A binder for this site on a DUF3297 family protein from Herbaspirillum faces a mixed chemical problem. Nonpolar side chains lie among asparagines and charged groups, so covering the surface means shielding the greasy parts while replacing the hydrogen bonds that polar atoms make with water.

Target sequence: MNDTAQRPSFPDRLSVDPRSPHYVAAVFEFDVGIKLNGKEFNNVGEYCISEGWIKIPAGRALDRKGNPMMTKLKGQVEPFYR

Starting nanobody sequence: QVQLQESGGGLVQPGGSLRLSCAASGLTPSINAMGWFRQAPGKEREFVAMIRWRGGSTDYADSVKGRFTISRDNGKNTVYLQMDSLKPEDTAVYYCAATNNMSTDLRNEDYYYSWGQGTQVTVSS

Co-folded model of the target and the binder:
């Protein structure tokens, strides 16, 4: 099937945090999914393709600022639009 | 961190209407989506509605589709749930929730990390 969406190319690194230099608002106008080693992950807060990792919450633990504590999982990262 | 506060709950007759509000404060630009969930006595908490913060797409539980409308206020960090044609089975504590992470399943409460304290909605028969 032809790709007809006018959706921005995924950056090498993307964060959900608007204070991060890796935040790209235009990408978040769409539903973003993330695969690691071919397996979909939910609740991804940040990824980096070239360094090969994603960050996801470590359960329900929170840091000192009240944000979810994050853990880094290494592997082949593939972002996609639904 | 995002803090959420619900308001607008109360007692209403069947067929009536209520409008719930959820005010978000704190690191609100990090919000990706907000949702409403509800829990009736003796039941598990269930999904009601959600709205994506950017793009504005919405989703609803089948039991409320056509009767409830989720919306957000432009320029404010407030989400509303307009509840029309209320039924006794809508009686529950309604919770507002928010998530900042990339996720493909926003009906699942486990993917929301900020929660309000809840507001009681009672529809008396």
């Amino acid at each position: 099937m032809n790709d007809t969406a006018q959706r921005p190319s995924f950056p090498d690194r993307l964060s959900v945090d608007p204070r991060s230099p890796h935040y790209v608002a235009a990408v978040f106008e769409f539903d973003v999914g993330i695969k690691l080693n071919g397996k979909e992950f939910n609740n991804v807060g940040e990824y980096c393709i070239s360094e090969g990792w994603i960050k996801i919450p470590a359960g329900r633990a929170l840091d000192r600022k009240g944000n979810p504590m994050m853990t880094k999982l290494k592997g082949q990262v593939e972002p996609f639009y639904r | 961190q995002v803090q959420l506060q619900e308001s607008g709950g109360g007692l209403v007759q069947p067929g009536g209407s209520l409008r719930l509000s959820c005010a978000a404060s704190g690191l609100t630009p990090s919000i990706n989506a907000m949702g409403w969930f509800r829990q009736a006595p003796g039941k598990e908490r269930e999904f009601v509605a959600m709205i994506r913060w950017r793009g504005g797409s919405t989703d609803y539980a089948d039991s409320v589709k056509g009767r409830f409308t989720i919306s957000r206020d432009n320029g404010k960090n407030t989400v509303y749930l307009q509840m029309d044609s209320l039924k006794p089975e809508d009686t529950a504590v309604y919770y507002c929730a928010a998530t900042n992470n990339m996720s493909t399943d926003l009906r699942n409460e486990d993917y929301y990390y900020s929660w309000g304290q809840g507001t009681q909605v009672t529809v008396s028969s």

Numbering runs sequentially along each chain, with no antibody scheme. All structures and outcomes here are computed predictions, untested by experiment. Each candidate is compared with the baseline, the best design so far. The first baseline is the starting nanobody, which has no reliably modelled binding position.

## Candidate 1: Y111H

Problem: Tyr111, in the binder's CDR3 loop, has no contacts that can be assigned yet. What does a smaller, more polar ring do?

Solution: The change is predicted to be neutral, and the baseline stands. His111 rests against target Asn42, apparently without net benefit.

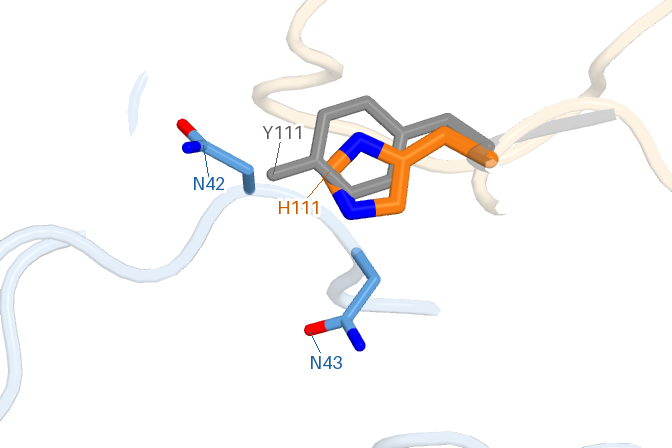
Y111H near target Asn42 and Asn43, with the old side chain gray, the new one orange and target residues blue. These views use one predicted model apiece and draw its polar contacts as dashes; the text goes by what most predictions agree on, which may be fewer bonds.

## Candidate 2: Y112L

Problem: The contacts of neighbouring binder Tyr112 are equally uncertain. What happens with aliphatic leucine?

Solution: Predicted affinity rises, and Y112L enters the baseline. Leu112 makes no lasting target contact, so the gain may come indirectly, through the shape of CDR3.

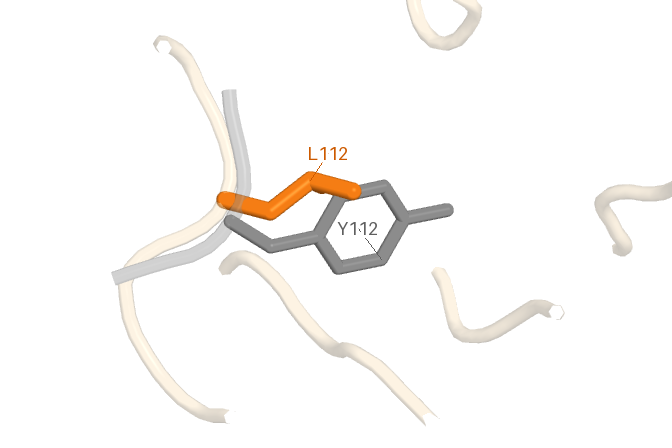
Y112L, with no target residue close enough to draw.

## Candidate 3: N101G

Problem: Binder Asn101 hydrogen-bonds to target Asn43 and lies against Asn43 and Val44. What follows if its side chain is removed?

Solution: The predicted effect is negative. The binder can no longer be placed reliably, suggesting that a side chain here helps anchor the loop.

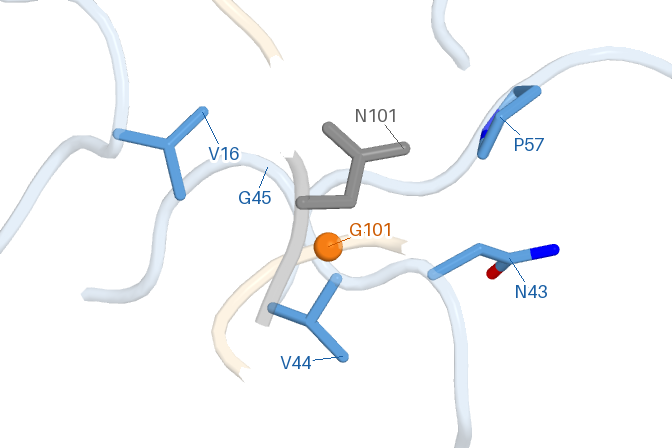
N101G beside target Asn43, Val44 and Pro57.

## Candidate 4: Y113W

Problem: Binder Tyr113 leans on target Pro57 and Pro68. How does a larger aromatic ring fare?

Solution: This change is predicted to be deleterious, and the binding position becomes uncertain. Rings often stack well on proline, but tryptophan may be too bulky for this space.

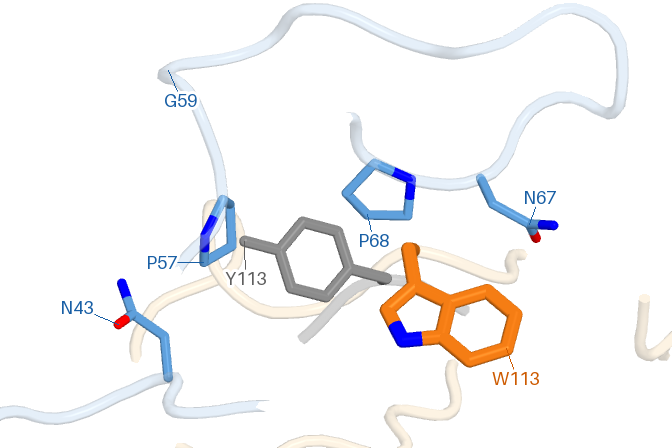
Y113W near target Pro57 and Pro68.

## Candidate 5: N101F

Problem: Binder Asn101 still meets target Asn43 and Val44. What comes of exchanging its hydrogen-bonding amide for a phenyl ring?

Solution: The predicted effect is positive, and N101F is carried forward. Phe101 keeps both neighbours and reaches target Gly45, Pro57, Pro68 and Met70. Covering this largely nonpolar patch probably outweighs losing the hydrogen bond and binder Thr104's packing against target Glu40.

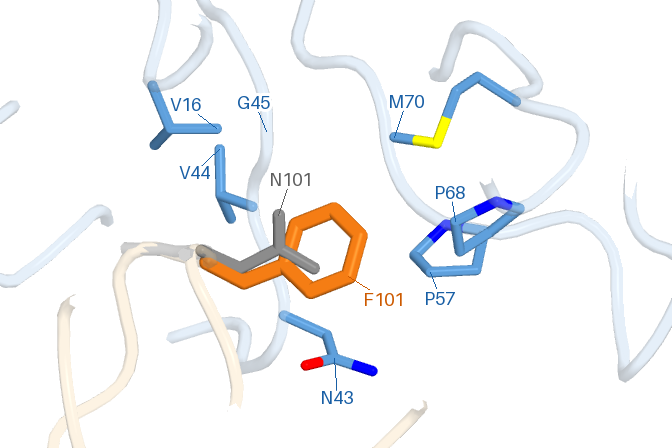
N101F among target Asn43, Val44, Pro57, Pro68 and Met70.

## Candidate 6: Y113T

Problem: Binder Tyr113 touches target Pro57 and Pro68, as Phe101 now does. What if it shrinks to threonine?

Solution: Predicted affinity rises, so Y113T joins the baseline. Thr113 has no persistent target contact. In CDR2, binder Arg52 gains target Arg82, and binder Arg54 gains target Phe30 and Asp31. Meanwhile binder Phe101 loses target Pro68, and binder Thr104 stops packing against target Arg82. Less bulk may let the nanobody settle differently.

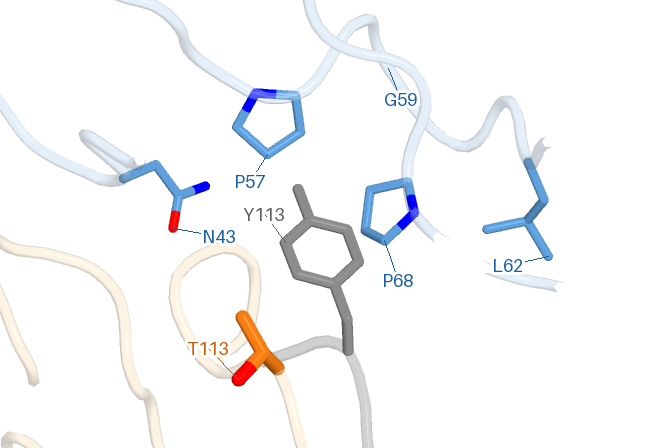
Y113T near target Pro57 and Pro68.

## Candidate 7: T104G

Problem: Binder Thr104 hydrogen-bonds to target Glu40 and Arg82, touches Glu40, and bonds through its backbone to Phe41 and Asn42. How does glycine compare?

Solution: T104G is predicted to be beneficial and is kept. Of those contacts, Gly104 retains only the backbone bond to Asn42, and binder Arg54 loses target Asp31. These losses do not explain the gain, but glycine may permit a less strained turn.

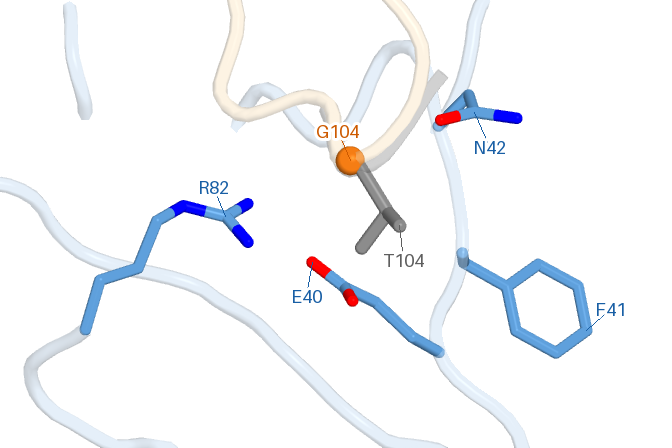
T104G beside target Glu40, Phe41, Asn42 and Arg82.

## Candidate 8: S103F

Problem: Binder Ser103 touches target Asn42 and hydrogen-bonds to the backbone of Asn43, while its own backbone bonds to target Arg82. What does phenylalanine do here?

Solution: Predicted affinity falls sharply. Phe103 keeps only the Arg82 bond, and binder Phe101 loses target Val16 and Met70. The ring cannot replace the hydroxyl's bond and probably displaces the loop.

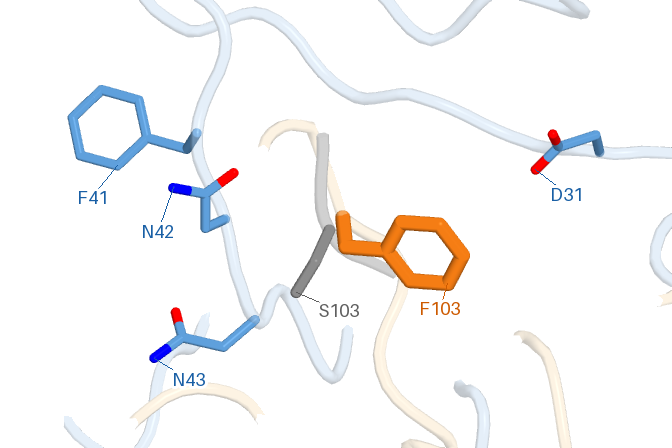
S103F near target Asp31, Phe41, Asn42 and Asn43.

## Candidate 9: S103A

Problem: Binder Ser103 offers its hydroxyl to the backbone of target Asn43. What happens when only that group goes?

Solution: The change is predicted to be deleterious. Ala103 keeps target Asn42 and Arg82 but loses the Asn43 bond. Binder Asp105 gains packing against Asn42, yet binder Met102 loses its backbone bond to Asn43 and Phe101 loses target Val16. The hydroxyl seems to hold this stretch in register.

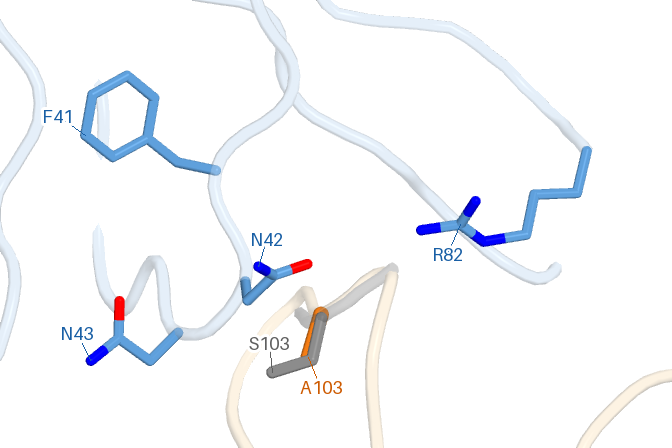
S103A beside target Asn42, Asn43 and Arg82.

## Candidate 10: F101S

Problem: Binder Phe101 covers target Val16, Asn43, Val44, Gly45, Pro57 and Met70. How does small, polar serine perform?

Solution: The predicted effect is strongly negative, and no dependable binding position remains. Serine, like glycine earlier, is probably too small to cover this patch.

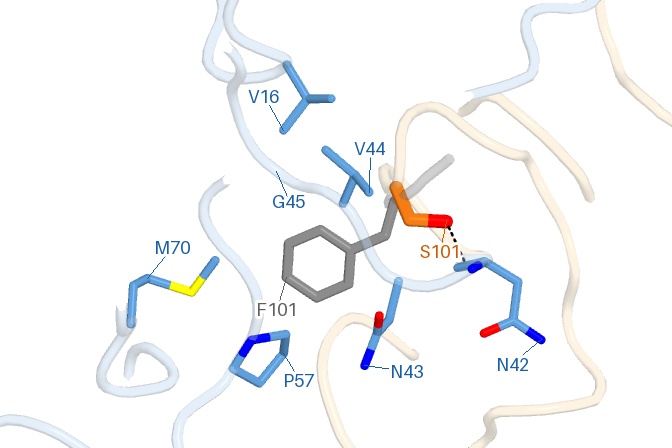
F101S among target Val16, Asn43, Val44, Pro57 and Met70.

## Candidate 11: G104V

Problem: Binder Gly104 makes a backbone hydrogen bond to target Asn42. What does valine bring?

Solution: Predicted affinity falls steeply. Val104 loses that bond and only grazes target Asn42 and Asn43, while binder Phe101 leaves target Val16. Valine and threonine both branch next to the backbone, which may hinder this turn, and valine has no hydroxyl to compensate.

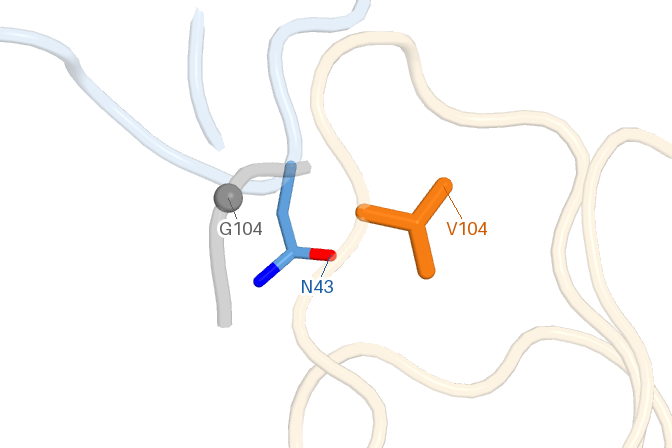
G104V near target Asn43, with the old binder laid onto the new pose.

## Candidate 12: G55L

Problem: Gly55, in the binder's CDR2, just brushes target Glu29. What is the effect of leucine?

Solution: G55L is predicted to be deleterious. Leu55 reaches target Asp31, but binder Phe101 loses target Met70. A greasy side chain is probably a poor partner for this acidic edge.

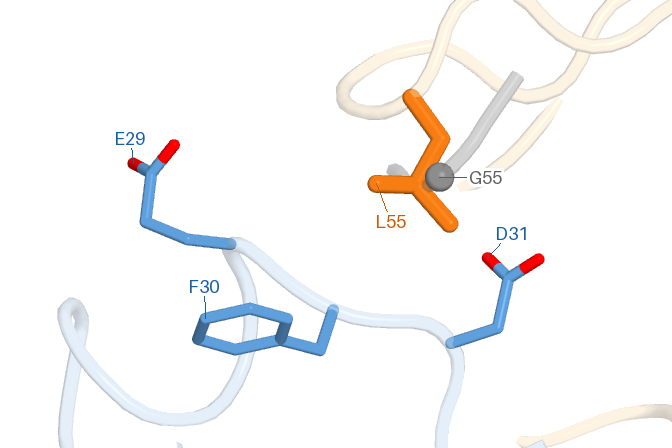
G55L beside target Glu29, Phe30 and Asp31.

## Candidate 13: N32R

Problem: Asn32, in the binder's CDR1, makes only glancing contact with target Val16 and Phe28. How does long, positively charged arginine fare?

Solution: The predicted effect is positive, and N32R is adopted. Arg32 lies against Phe28, while binder Arg54 gives up packing there, forms a salt bridge with target Glu29 and touches Asp31. Arginine suits aromatic rings, and it may free Arg54 for the acidic residues.

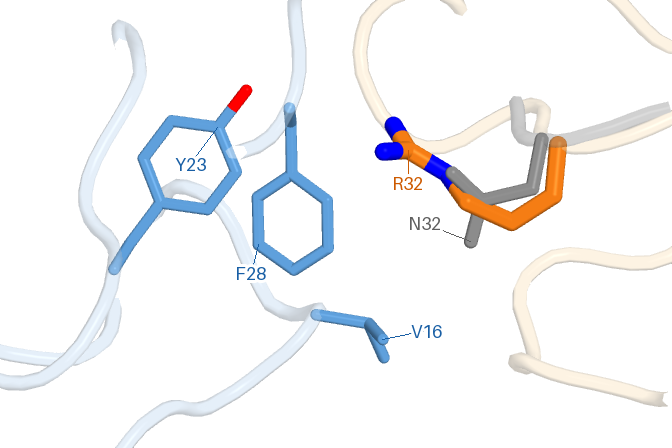
N32R near target Val16, Tyr23 and Phe28.

## Candidate 14: N108Y

Problem: Asn108, in the binder's CDR3, has no stable target contact. What does tyrosine's longer reach do?

Solution: Predicted affinity falls. Tyr108 meets target Asn42, but binder Arg52 stops packing against target Asp31. The added contact may pull the binder from a better position.

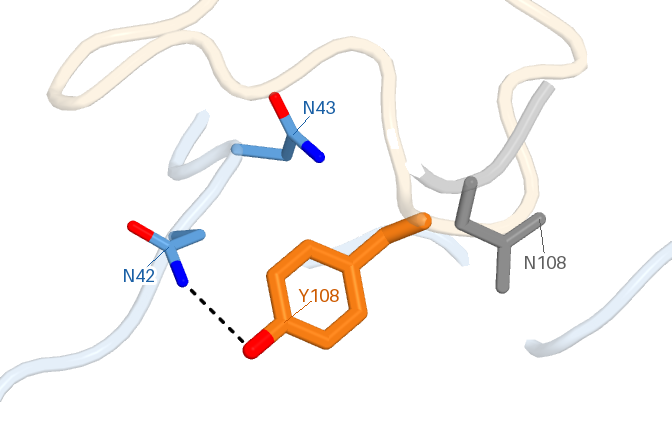
N108Y near target Asn42 and Asn43, with the old binder laid onto the new pose.

## Candidate 15: T113Y

Problem: Binder Thr113 has no regular partner on the target. How does the original tyrosine behave in the present baseline?

Solution: The reversal is predicted to be strongly deleterious. Tyr113 finds no lasting contact, and binder Arg52, Arg54 and Phe101 lose packing with target Arg82, Asp31 and Val16, respectively. Bulk here again appears to disturb the wider fit.

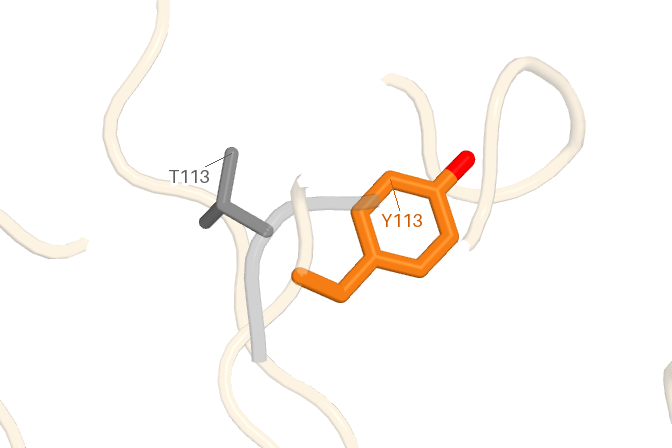
T113Y, with no target residue near enough to show.

## Candidate 16: S103Y

Problem: Binder Ser103 contacts target Asn42, Asn43 and Arg82. What happens when its hydroxyl is carried on a ring?

Solution: The predicted effect is negative. Tyr103 hydrogen-bonds to target Asp31, keeps the backbone bond to Arg82 and rests against that residue. It loses Asn42 and Asn43, and binder Arg52 loses its packing with Asp31 and Arg82. The hydroxyl probably sits too far out to do serine's job.

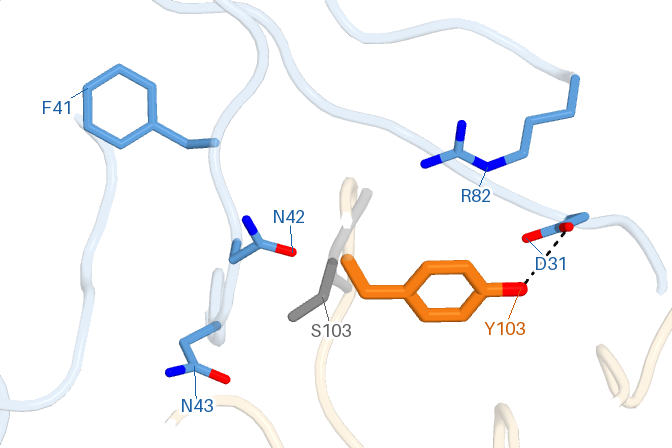
S103Y among target Asp31, Asn42, Asn43 and Arg82.

## What this target wants

Candidate 13 is the best overall, combining N32R, N101F, T104G, Y112L and Y113T. Its predicted affinity is far above that of the start, and its interface is modelled with confidence.

Final sequence: QVQLQESGGGLVQPGGSLRLSCAASGLTPSIRAMGWFRQAPGKEREFVAMIRWRGGSTDYADSVKGRFTISRDNGKNTVYLQMDSLKPEDTAVYYCAATNFMSGDLRNEDYLTSWGQGTQVTVSS

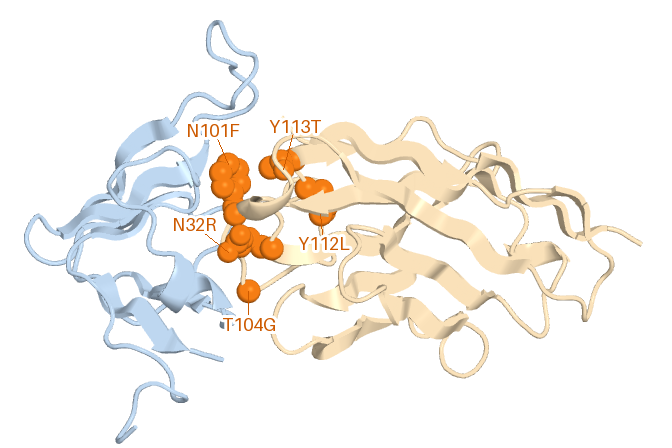
The final complex, with the target pale blue, the binder pale orange and the changed side chains as orange spheres.

The predictions favor a hydrophobic anchor in CDR3. Binder Phe101 covers the patch around target Val16, Pro57, Pro68 and Met70. Binder Met102, never varied, nestles among target Val16, Phe28, Val32, Ile34 and Val44 and pairs its backbone with Asn43 and Val44.

Just beyond, they favor small residues and backbone hydrogen bonds: serine at binder position 103 for target Asn43, and glycine at 104, which bonds to target Asn42 as binder Asp105 does. Binder Tyr111 rests on both asparagines.

At the rim, the modelled interface uses arginines, with binder Arg32 against target Phe28, and binder Arg52 and Arg54 forming salt bridges to target Asp31 and Glu29, although Arg52 also lies near the like-charged target Arg82. Binder Leu27 and Ser30 touch target Pro18. Leucine at binder position 112 and threonine at 113 are favored, apparently for indirect reasons.

The predictions disfavor tiny residues at binder position 101, losing serine at 103, branching at 104 and large rings at 113. They also argue against adding bulk at 55 or 108 simply to reach the target, since each new contact comes with a loss elsewhere.